# Designing a two-helix binder for a colicin D immunity protein

The target is a colicin D immunity protein domain from Actinomycetes; proteins of this family shield bacteria from a toxin. The binder is a 63-residue minibinder.

Target sequence: MNTQKPQDRAWSAPSEVTPGTGVAWQLRFMNDLTNGQMSGPEFARAWLSARRRVLDGNERVRENFERILYDVFYLLDDYVIDPALRGPDDITDEQLVDRVRDCLERLRGLERK

Starting binder sequence: MEKEYSKRELKDFLPRLKKKLEKVIKDFEKIVEKGEATEEDIERFIKAVYETTKKHVSNFLAQ

In silico complex, binder last:
């Protein structure tokens, strides 16, 4: 069931997400990162800030959607925002982009079937 | 004027830092279990604790 109403059901796919919500911003920032419109540090700050809005607003997505967003969160939990503090074992911005691109592909997979 | 952080932010930050530090401690415990911890091993442990804390705090403050 697709609707533009305030959230009375958990969203199952990106196309169902209401514009202006925290989840909508998280999806936008993921695209901006992989399209080269945001740096890794900018993305990490913005995406995590949007996550706080998701939690504060009690925004809900279905389990397979939520799992993908959790994977981004845990990726960012290990990502060192300040490049000057990174060591050789820390992920690079290129690795961050690659991992987020994979998550976007998984999210696109939710739109069908 | 000093910035204040919400209870929600601190409840999220501290357990995640604790978990990361527990891994650092556990890795050092494995060296101690072998019965030999050199000065170099101890210095690496201290550095790991410092760097882990600094990275996680820096991320928190950058948000």
């Amino acid at each position: 069931m697709n609707t533009q109403k305030p959230q009375d059901r958990a969203w199952s796919a990106p196309s169902e997400v209401t514009p202006g919500t925290g989840v909508a911003w998280q999806l936008r920032f993921m695209n901006d990162l992989t399209n080269g419109q945001m740096s890794g540090p900018e993305f990490a700050r913005a995406w995590l800030s949007a996550r706080r809005r998701v939690l504060d607003g009690n925004e809900r997505v279905r389990e397979n959607f939520e799992r993908i967003l959790y994977d981004v969160f845990y990726l960012l939990d290990d990502y060192v925002i300040d490049p000057a503090l990174r060591g050789p074992d820390d992920i690079t911005d290129e690795q961050l982009v690659d991992r987020v691109r994979d998550c976007l592909e998984r999210l696109r997979g939710l739109e069908r079937k | 004027m000093e910035k204040e952080y919400s209870k929600r932010e601190l409840k999220d930050f501290l357990p995640r830092l604790k978990k990361k530090l527990e891994k650092v401690i556990k890795d050092f415990e494995k060296i101690v279990e072998k019965g030999e911890a050199t000065e170099e091993d101890i210095e690496r442990f201290i550095k790991a604790v410092y760097e882990t804390t600094k990275k996680h705090v820096s991320n928190f403050l950058a948000q």

## The site and the starting interface

Every structure and every outcome here comes from a structure prediction model; no assay has tested any of it.

The target site mixes three kinds of surface. Acidic residues (D56, D77, D78, D82, D90) are spread across it, basic ones (R45, R51, R52) gather on one side, and oily ones (L48, L55, F73, V80, I81, L85) lie between.

The binder meets it with two helices. In the starting model, helix 1 places R8 by the target's D56, R16 against F73 and D77, and K20 by D77 and D78. Helix 2 rests K54 on L85, pairs K55 with D90, and hydrogen-bonds N59 to the backbone of Y79 and I81. At the C-terminal end, Q63 hydrogen-bonds to R52.

## Charged positions on both helices

Problem: What if the starting design takes R8L and K20R on helix 1 together with K54R on helix 2?

Solution: The combination is predicted to be neutral, so the starting design remains the running best. The binder settles into a different pose. L8 gives up the salt bridge to the target's D56, R20 trades its contacts with D77 for a salt bridge to D90, and R54 loses L85. With the whole pose shifted, no single mutation can be held responsible.

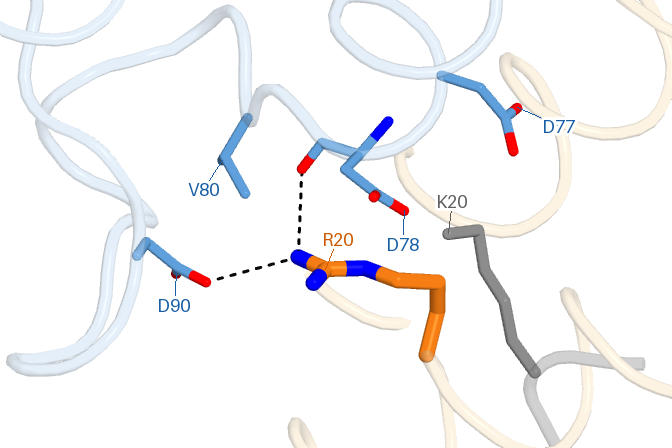
K20R, with the old side chain in gray, the new one in orange and the target's D77, D78, V80 and D90 in blue. Only one of the repeated predictions is pictured each time, with dashes for its possible hydrogen bonds; the discussion ignores those that don't recur across predictions.

Problem: Helix 2 also carries K55 and N59. How does the starting design respond to K55R plus N59Y?

Solution: This pair is expected to hurt. K55 had paired with the target's D90 and rested on V80, while N59 had hydrogen-bonded to the backbone of Y79 and I81. The model finds no reliable pose for the new design, so its contacts cannot be read. K55R keeps the positive charge; the much larger tyrosine may simply not fit where asparagine did.

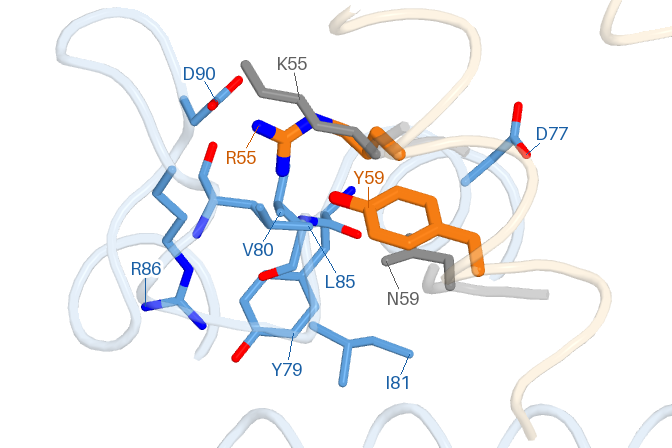
N59Y and K55R laid onto the earlier design's pose, near the target's Y79, I81 and D90.

## Around F73 and D77

Problem: R16 sits midway along helix 1, and K55 and A62 on helix 2. What do R16A, K55S and A62K do to the starting design?

Solution: The modelled interface deteriorates badly, and no dependable pose is left. R16 had covered the target's F73 and paired with D77, K55 had paired with D90, and A62 had only brushed R45 and I81. Alanine and serine are small and uncharged, so they probably cannot replace what R16 and K55 supplied, though the three mutations cannot be separated.

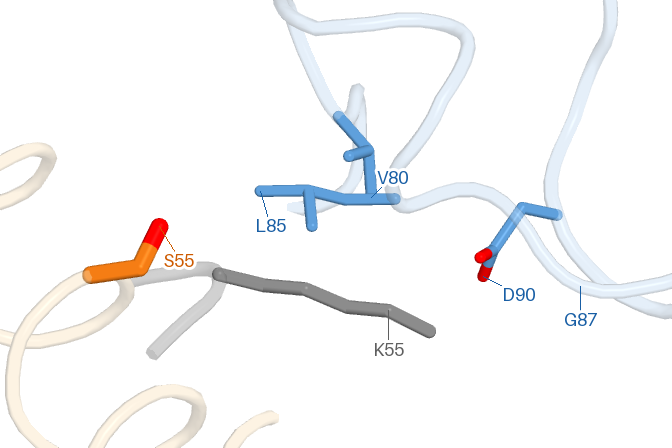
K55S, near the target's V80, L85, G87 and D90.

Problem: What if R16 becomes glutamine instead, with R16Q, K20R and H56F made on the starting design?

Solution: Again the combination is predicted to be strongly deleterious, with no trustworthy pose. R16 and K20 had both paired with the target's D77, and H56 had grazed it. Glutamine offers neither arginine's charge nor an oily surface for F73, which may be part of the trouble. K20R keeps its charge, so charge alone does not implicate it.

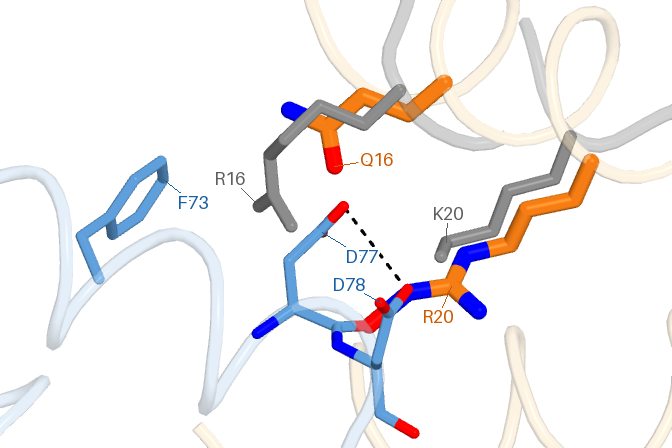
K20R and R16Q, near the target's F73, D77 and D78.

Problem: A third option at position 16 is leucine. What happens when the starting design takes R16L along with D12E, one helical turn earlier?

Solution: The modelled interface improves, and this design becomes the running best. L16 loses the salt bridge to the target's D77 but still packs against F73 and D77. E12, one carbon longer than D12, now forms a salt bridge with R51, where D12 had no steady contact. An oily side chain on F73 and a new charge pair both look favorable, but the trial does not divide the credit.

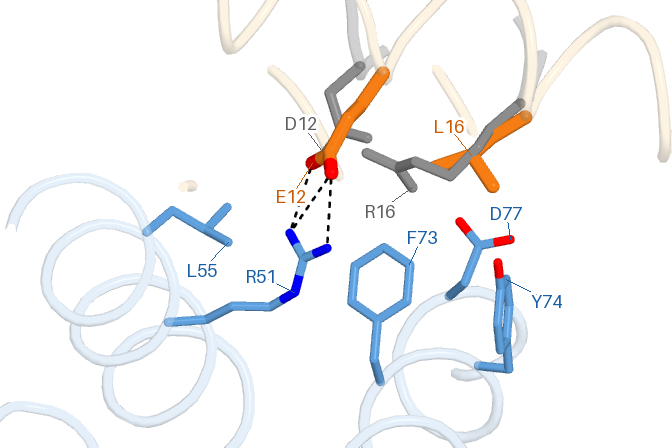
R16L and D12E, near the target's R51, F73 and D77.

## The helix ends and position 16

Problem: The running best now carries E12 and L16. What do E9D, near the start of helix 1, and A62L, near the end of helix 2, add?

Solution: Together they are predicted to be beneficial, and both are carried forward. D9 loses E9's salt bridge to the target's R52, keeping only a light touch. L62 covers I81, as A62 did, and reaches D82 as well. The larger oily side chain is a plausible source of the gain, though E9D came with it.

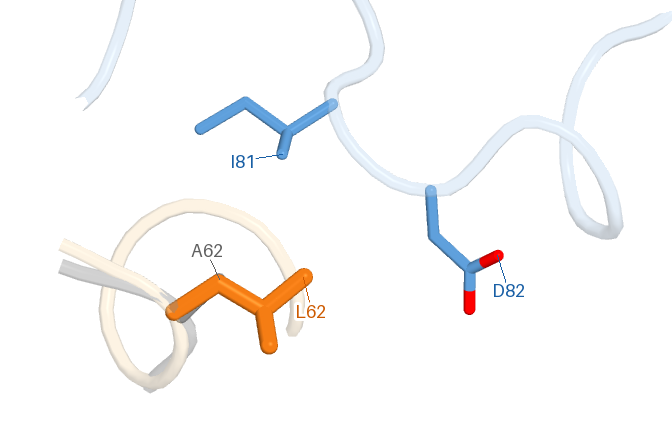
A62L, near the target's I81 and D82.

Problem: If leucine suits position 16, would a bigger oily residue? The running best is given L16F and R8Q.

Solution: The change is expected to hurt severely, and the pose is lost. L16 had packed on the target's F73 and D77, and R8 had paired with D56. Glutamine has no charge to offer D56, and phenylalanine may be too bulky for the space leucine fills. Either could contribute.

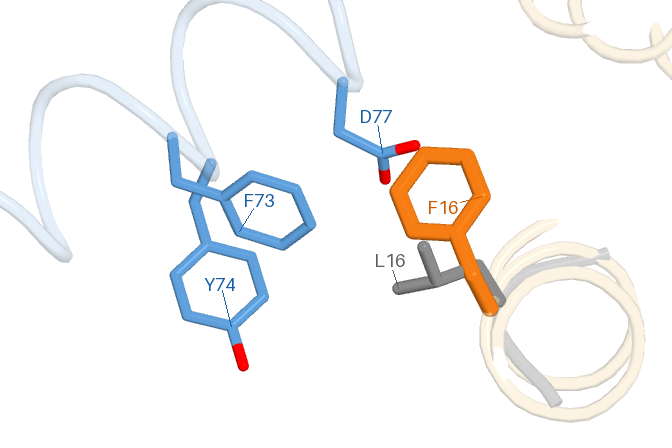
L16F laid onto the earlier design's pose, near the target's F73, Y74 and D77.

Problem: What if L16F is tried with R8 left alone, alongside E12K and K20R?

Solution: The modelled interface collapses here too, with no credible pose. Before the change, E12 paired with the target's R51, L16 packed on F73, and K20 paired with D77. E12K sets a positive charge toward a positive R51, a likely source of repulsion. L16F has now failed in two combinations, but never by itself.

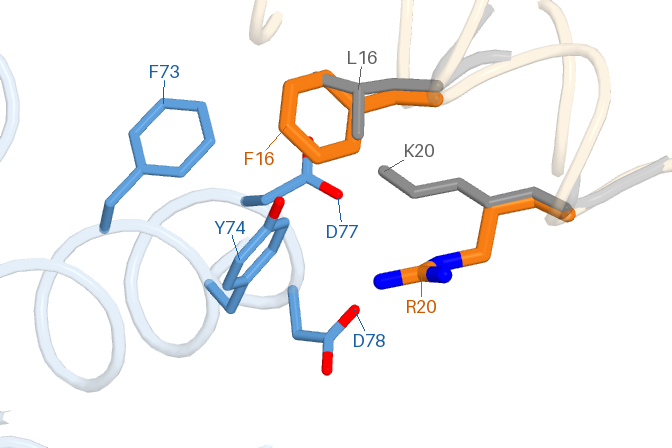
L16F and K20R laid onto the earlier design's pose, near the target's F73, D77 and D78.

## The far end of helix 2

Problem: How does the running best fare with K20R on helix 1 and L62A on helix 2?

Solution: This pair is predicted to be highly deleterious, and the model no longer commits to a pose. K20 had paired with the target's D77 and hydrogen-bonded to its backbone, while L62 had packed on I81 and D82. Alanine is smaller than leucine and probably covers less of that patch. The effect of K20R cannot be told apart from it.

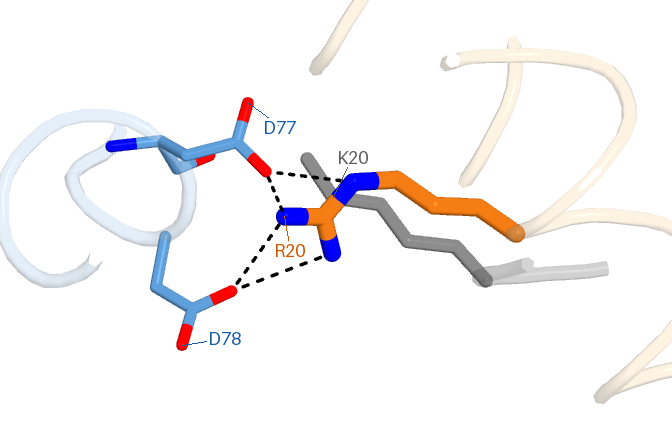
K20R, near the target's D77 and D78.

Problem: Q63 ends the chain, just past helix 2. What does an aromatic residue do there, with Q63F joined by R8Q?

Solution: The modelled interface deteriorates. F63 actually gains contact, covering the target's L48, S49 and R52 where Q63 packed on L48 alone. Q8, however, has no steady contact in place of R8's salt bridge to D56. The lost charge pair may outweigh the added packing, but Q63F was not tested alone.

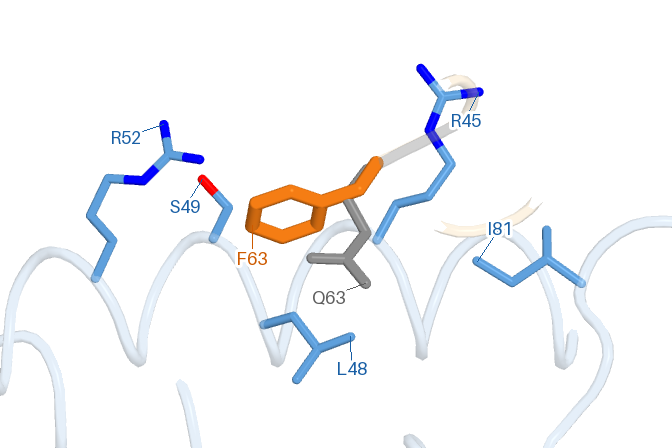
Q63F, near the target's L48, S49 and R52.

Problem: Position 55 faces both oily and acidic target residues. Does the running best tolerate K55L, together with L62I?

Solution: No; the pair is expected to hurt badly, and no firm pose emerges. K55 had packed on the target's V80 and L85 while pairing with D90, and L62 had covered I81 and D82. Leucine cannot pair with D90, which is a reasonable suspect. Isoleucine is as oily as leucine and much the same size, so L62I is harder to blame.

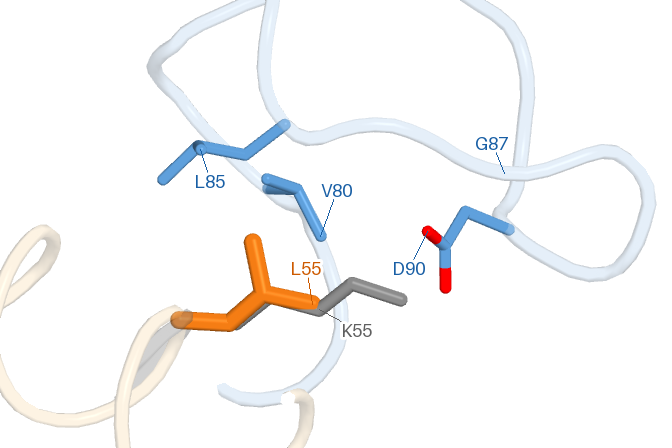
K55L laid onto the earlier design's pose, near the target's V80, L85 and D90.

## K20 and its acidic neighbours

Problem: Can a large aromatic replace the lysine at position 20? The running best takes K20Y with K54M.

Solution: The combination is predicted to be strongly deleterious, leaving no usable pose. K20 had paired with the target's D77, and K54 had lain on L85. Tyrosine is normally uncharged, so it cannot answer D77 as lysine does. That is the likelier weakness, though K54M may add to it.

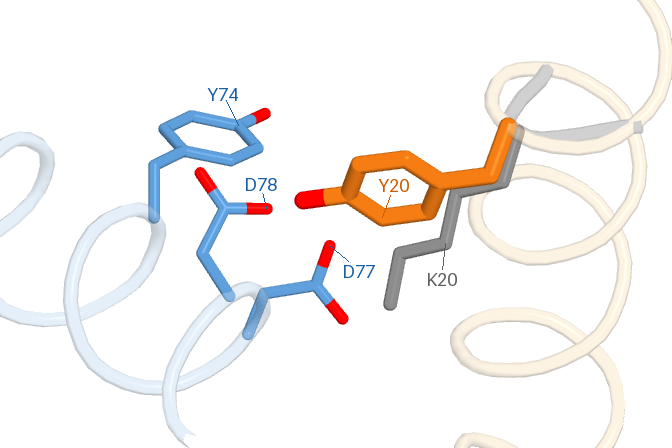
K20Y laid onto the earlier design's pose, near the target's Y74, D77 and D78.

Problem: Glutamine is closer to lysine in size. What follows from K20Q, with R8Q and K54R?

Solution: The modelled interface is again far weaker, but this time its contacts can be read. Q20 hydrogen-bonds to the target's D77 and D78 without a salt bridge. Q8 only grazes R52, so the pairing with D56 is gone, while R54 still packs on L85. The loss of two positive charges facing acidic residues fits the result.

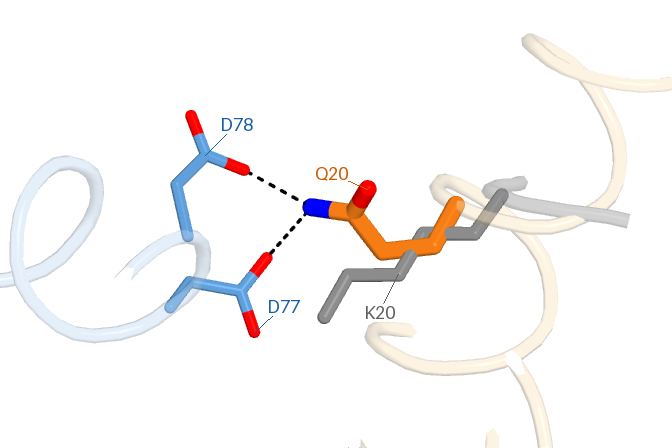
K20Q, near the target's D77 and D78.

## Outside the contact surface

Problem: Some residues never meet the target. What do P15S and I31V on helix 1, and I46E on helix 2, do to the running best?

Solution: The modelled interface improves by a large margin, and all three mutations are carried forward. None of these positions has a steady target contact before or after, so the contacts do not explain the gain. It may come through the binder's own fold, but the trial cannot say which mutation matters.

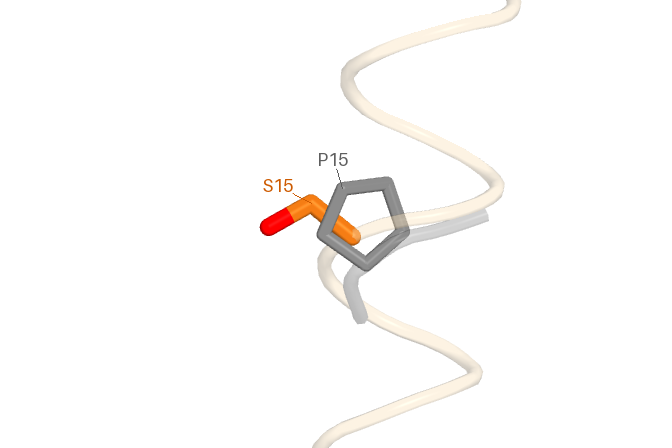
P15S, with no target residue close enough to be drawn.

## Back at the contact surface

Problem: E12 was one carbon longer than the residue it replaced. What happens when the running best takes E12D, with K54F and S58A on helix 2?

Solution: The design is expected to be worse. E12 had paired with the target's R51 and packed on F73; the shorter D12 barely reaches R51. F54 still covers L85, though K55 loses its own contact there, and A58 touches slightly less than S58. The shortened acid is the clearest loss, but not an isolated one.

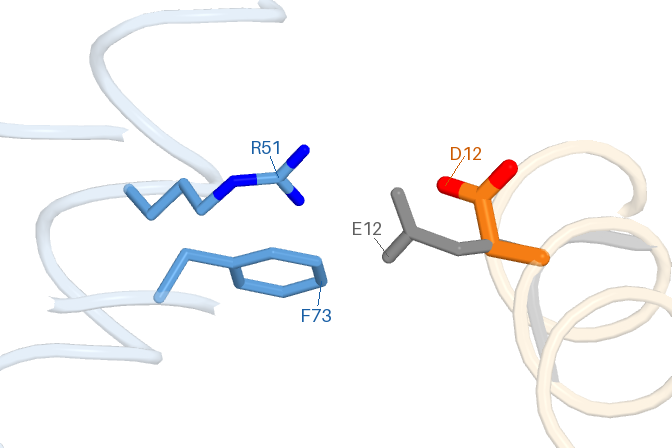
E12D, near the target's R51 and F73.

Problem: What if positions 9 and 62 both return to their starting residues, through D9E and L62A?

Solution: The reversal is predicted to be deleterious, which agrees with the earlier gain from the opposite swap. E9 recovers its salt bridge to the target's R52, yet A62 keeps I81 and loses D82. The regained charge pair does not make up the difference, so the smaller oily contact at 62 is a reasonable suspect.

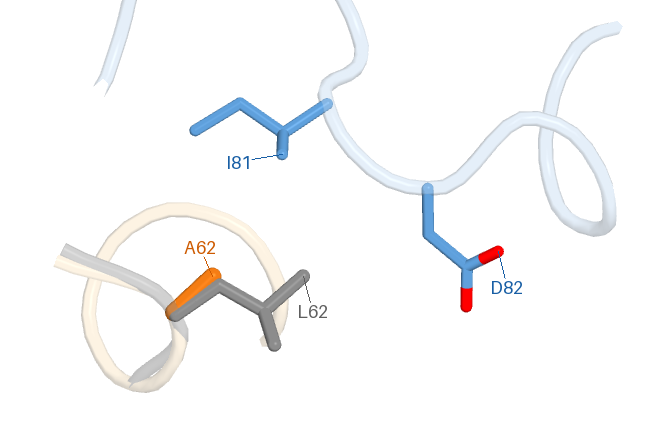
L62A, near the target's I81 and D82.

Problem: How does the running best respond to E12R on helix 1 and N59F on helix 2?

Solution: The modelled interface deteriorates drastically, with no pose to rely on. E12 had paired with the target's R51, and N59 had hydrogen-bonded to the backbone of Y79 and I81. Arginine puts like charge toward R51, and phenylalanine's side chain cannot form N59's hydrogen bonds. Both changes look unfavorable, and their shares are unknown.

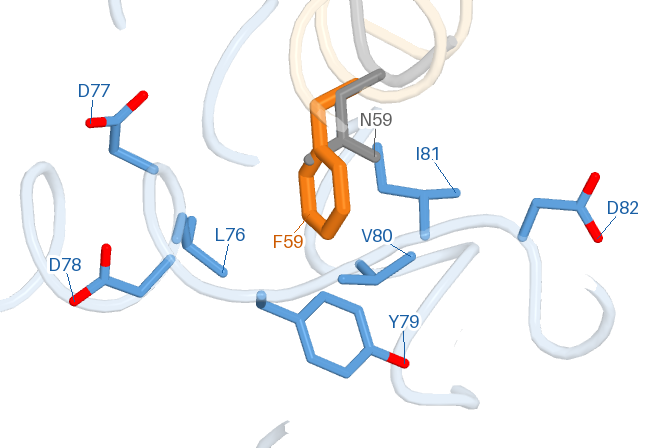
N59F laid onto the earlier design's pose, near the target's Y79, I81 and D82.

## The overall best design

The best design overall is the one that gained P15S, I31V and I46E, on top of E9D, D12E, R16L and A62L. Its predicted interface is far better than the starting one.

Final binder sequence: MEKEYSKRDLKEFLSLLKKKLEKVIKDFEKVVEKGEATEEDIERFEKAVYETTKKHVSNFLLQ

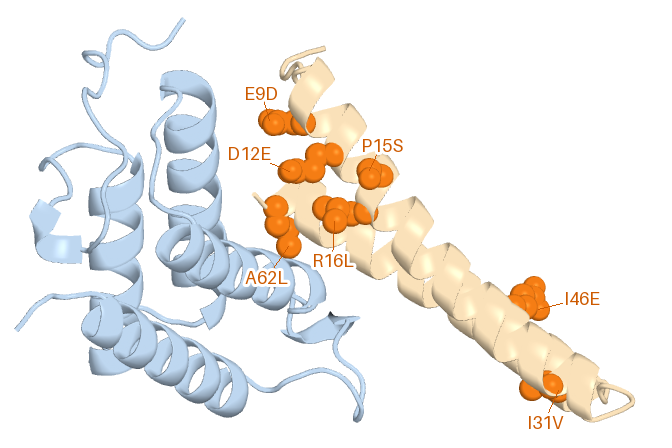
The whole final complex, with the target in pale blue, the binder in pale orange and the side chains that differ from the start as orange spheres.

## What this target wants from a binder

On helix 1, the predictions favor positive charge facing the target's acids: R8 by D56 and K20 by D77. Every design with R8Q, K20Q or K20Y does worse. K20R ranges from neutral to strongly harmful, always in company, so lysine is the safer choice. Position 12 favors glutamate, long enough to pair with R51; aspartate and positive residues there appear only in weaker designs. Position 16 favors leucine against F73, while alanine, glutamine and phenylalanine all come with heavy losses.

On helix 2, the predictions favor K55, which joins oily contact with V80 and L85 to a charge pair with D90. They also favor N59, whose side chain hydrogen-bonds to the target's backbone and whose aromatic replacements both coincide with losses. Position 62 favors leucine over I81 and D82. K54 rests on L85, but its replacements always came with other mutations, so its own importance is unclear, as is that of Q63.

The things to avoid are removing a charge that faces its opposite, setting like charges together, and forcing bulk into positions 16 or 59. One caution remains: the largest predicted gain came from residues that never touch the target, so contacts alone do not tell the whole story.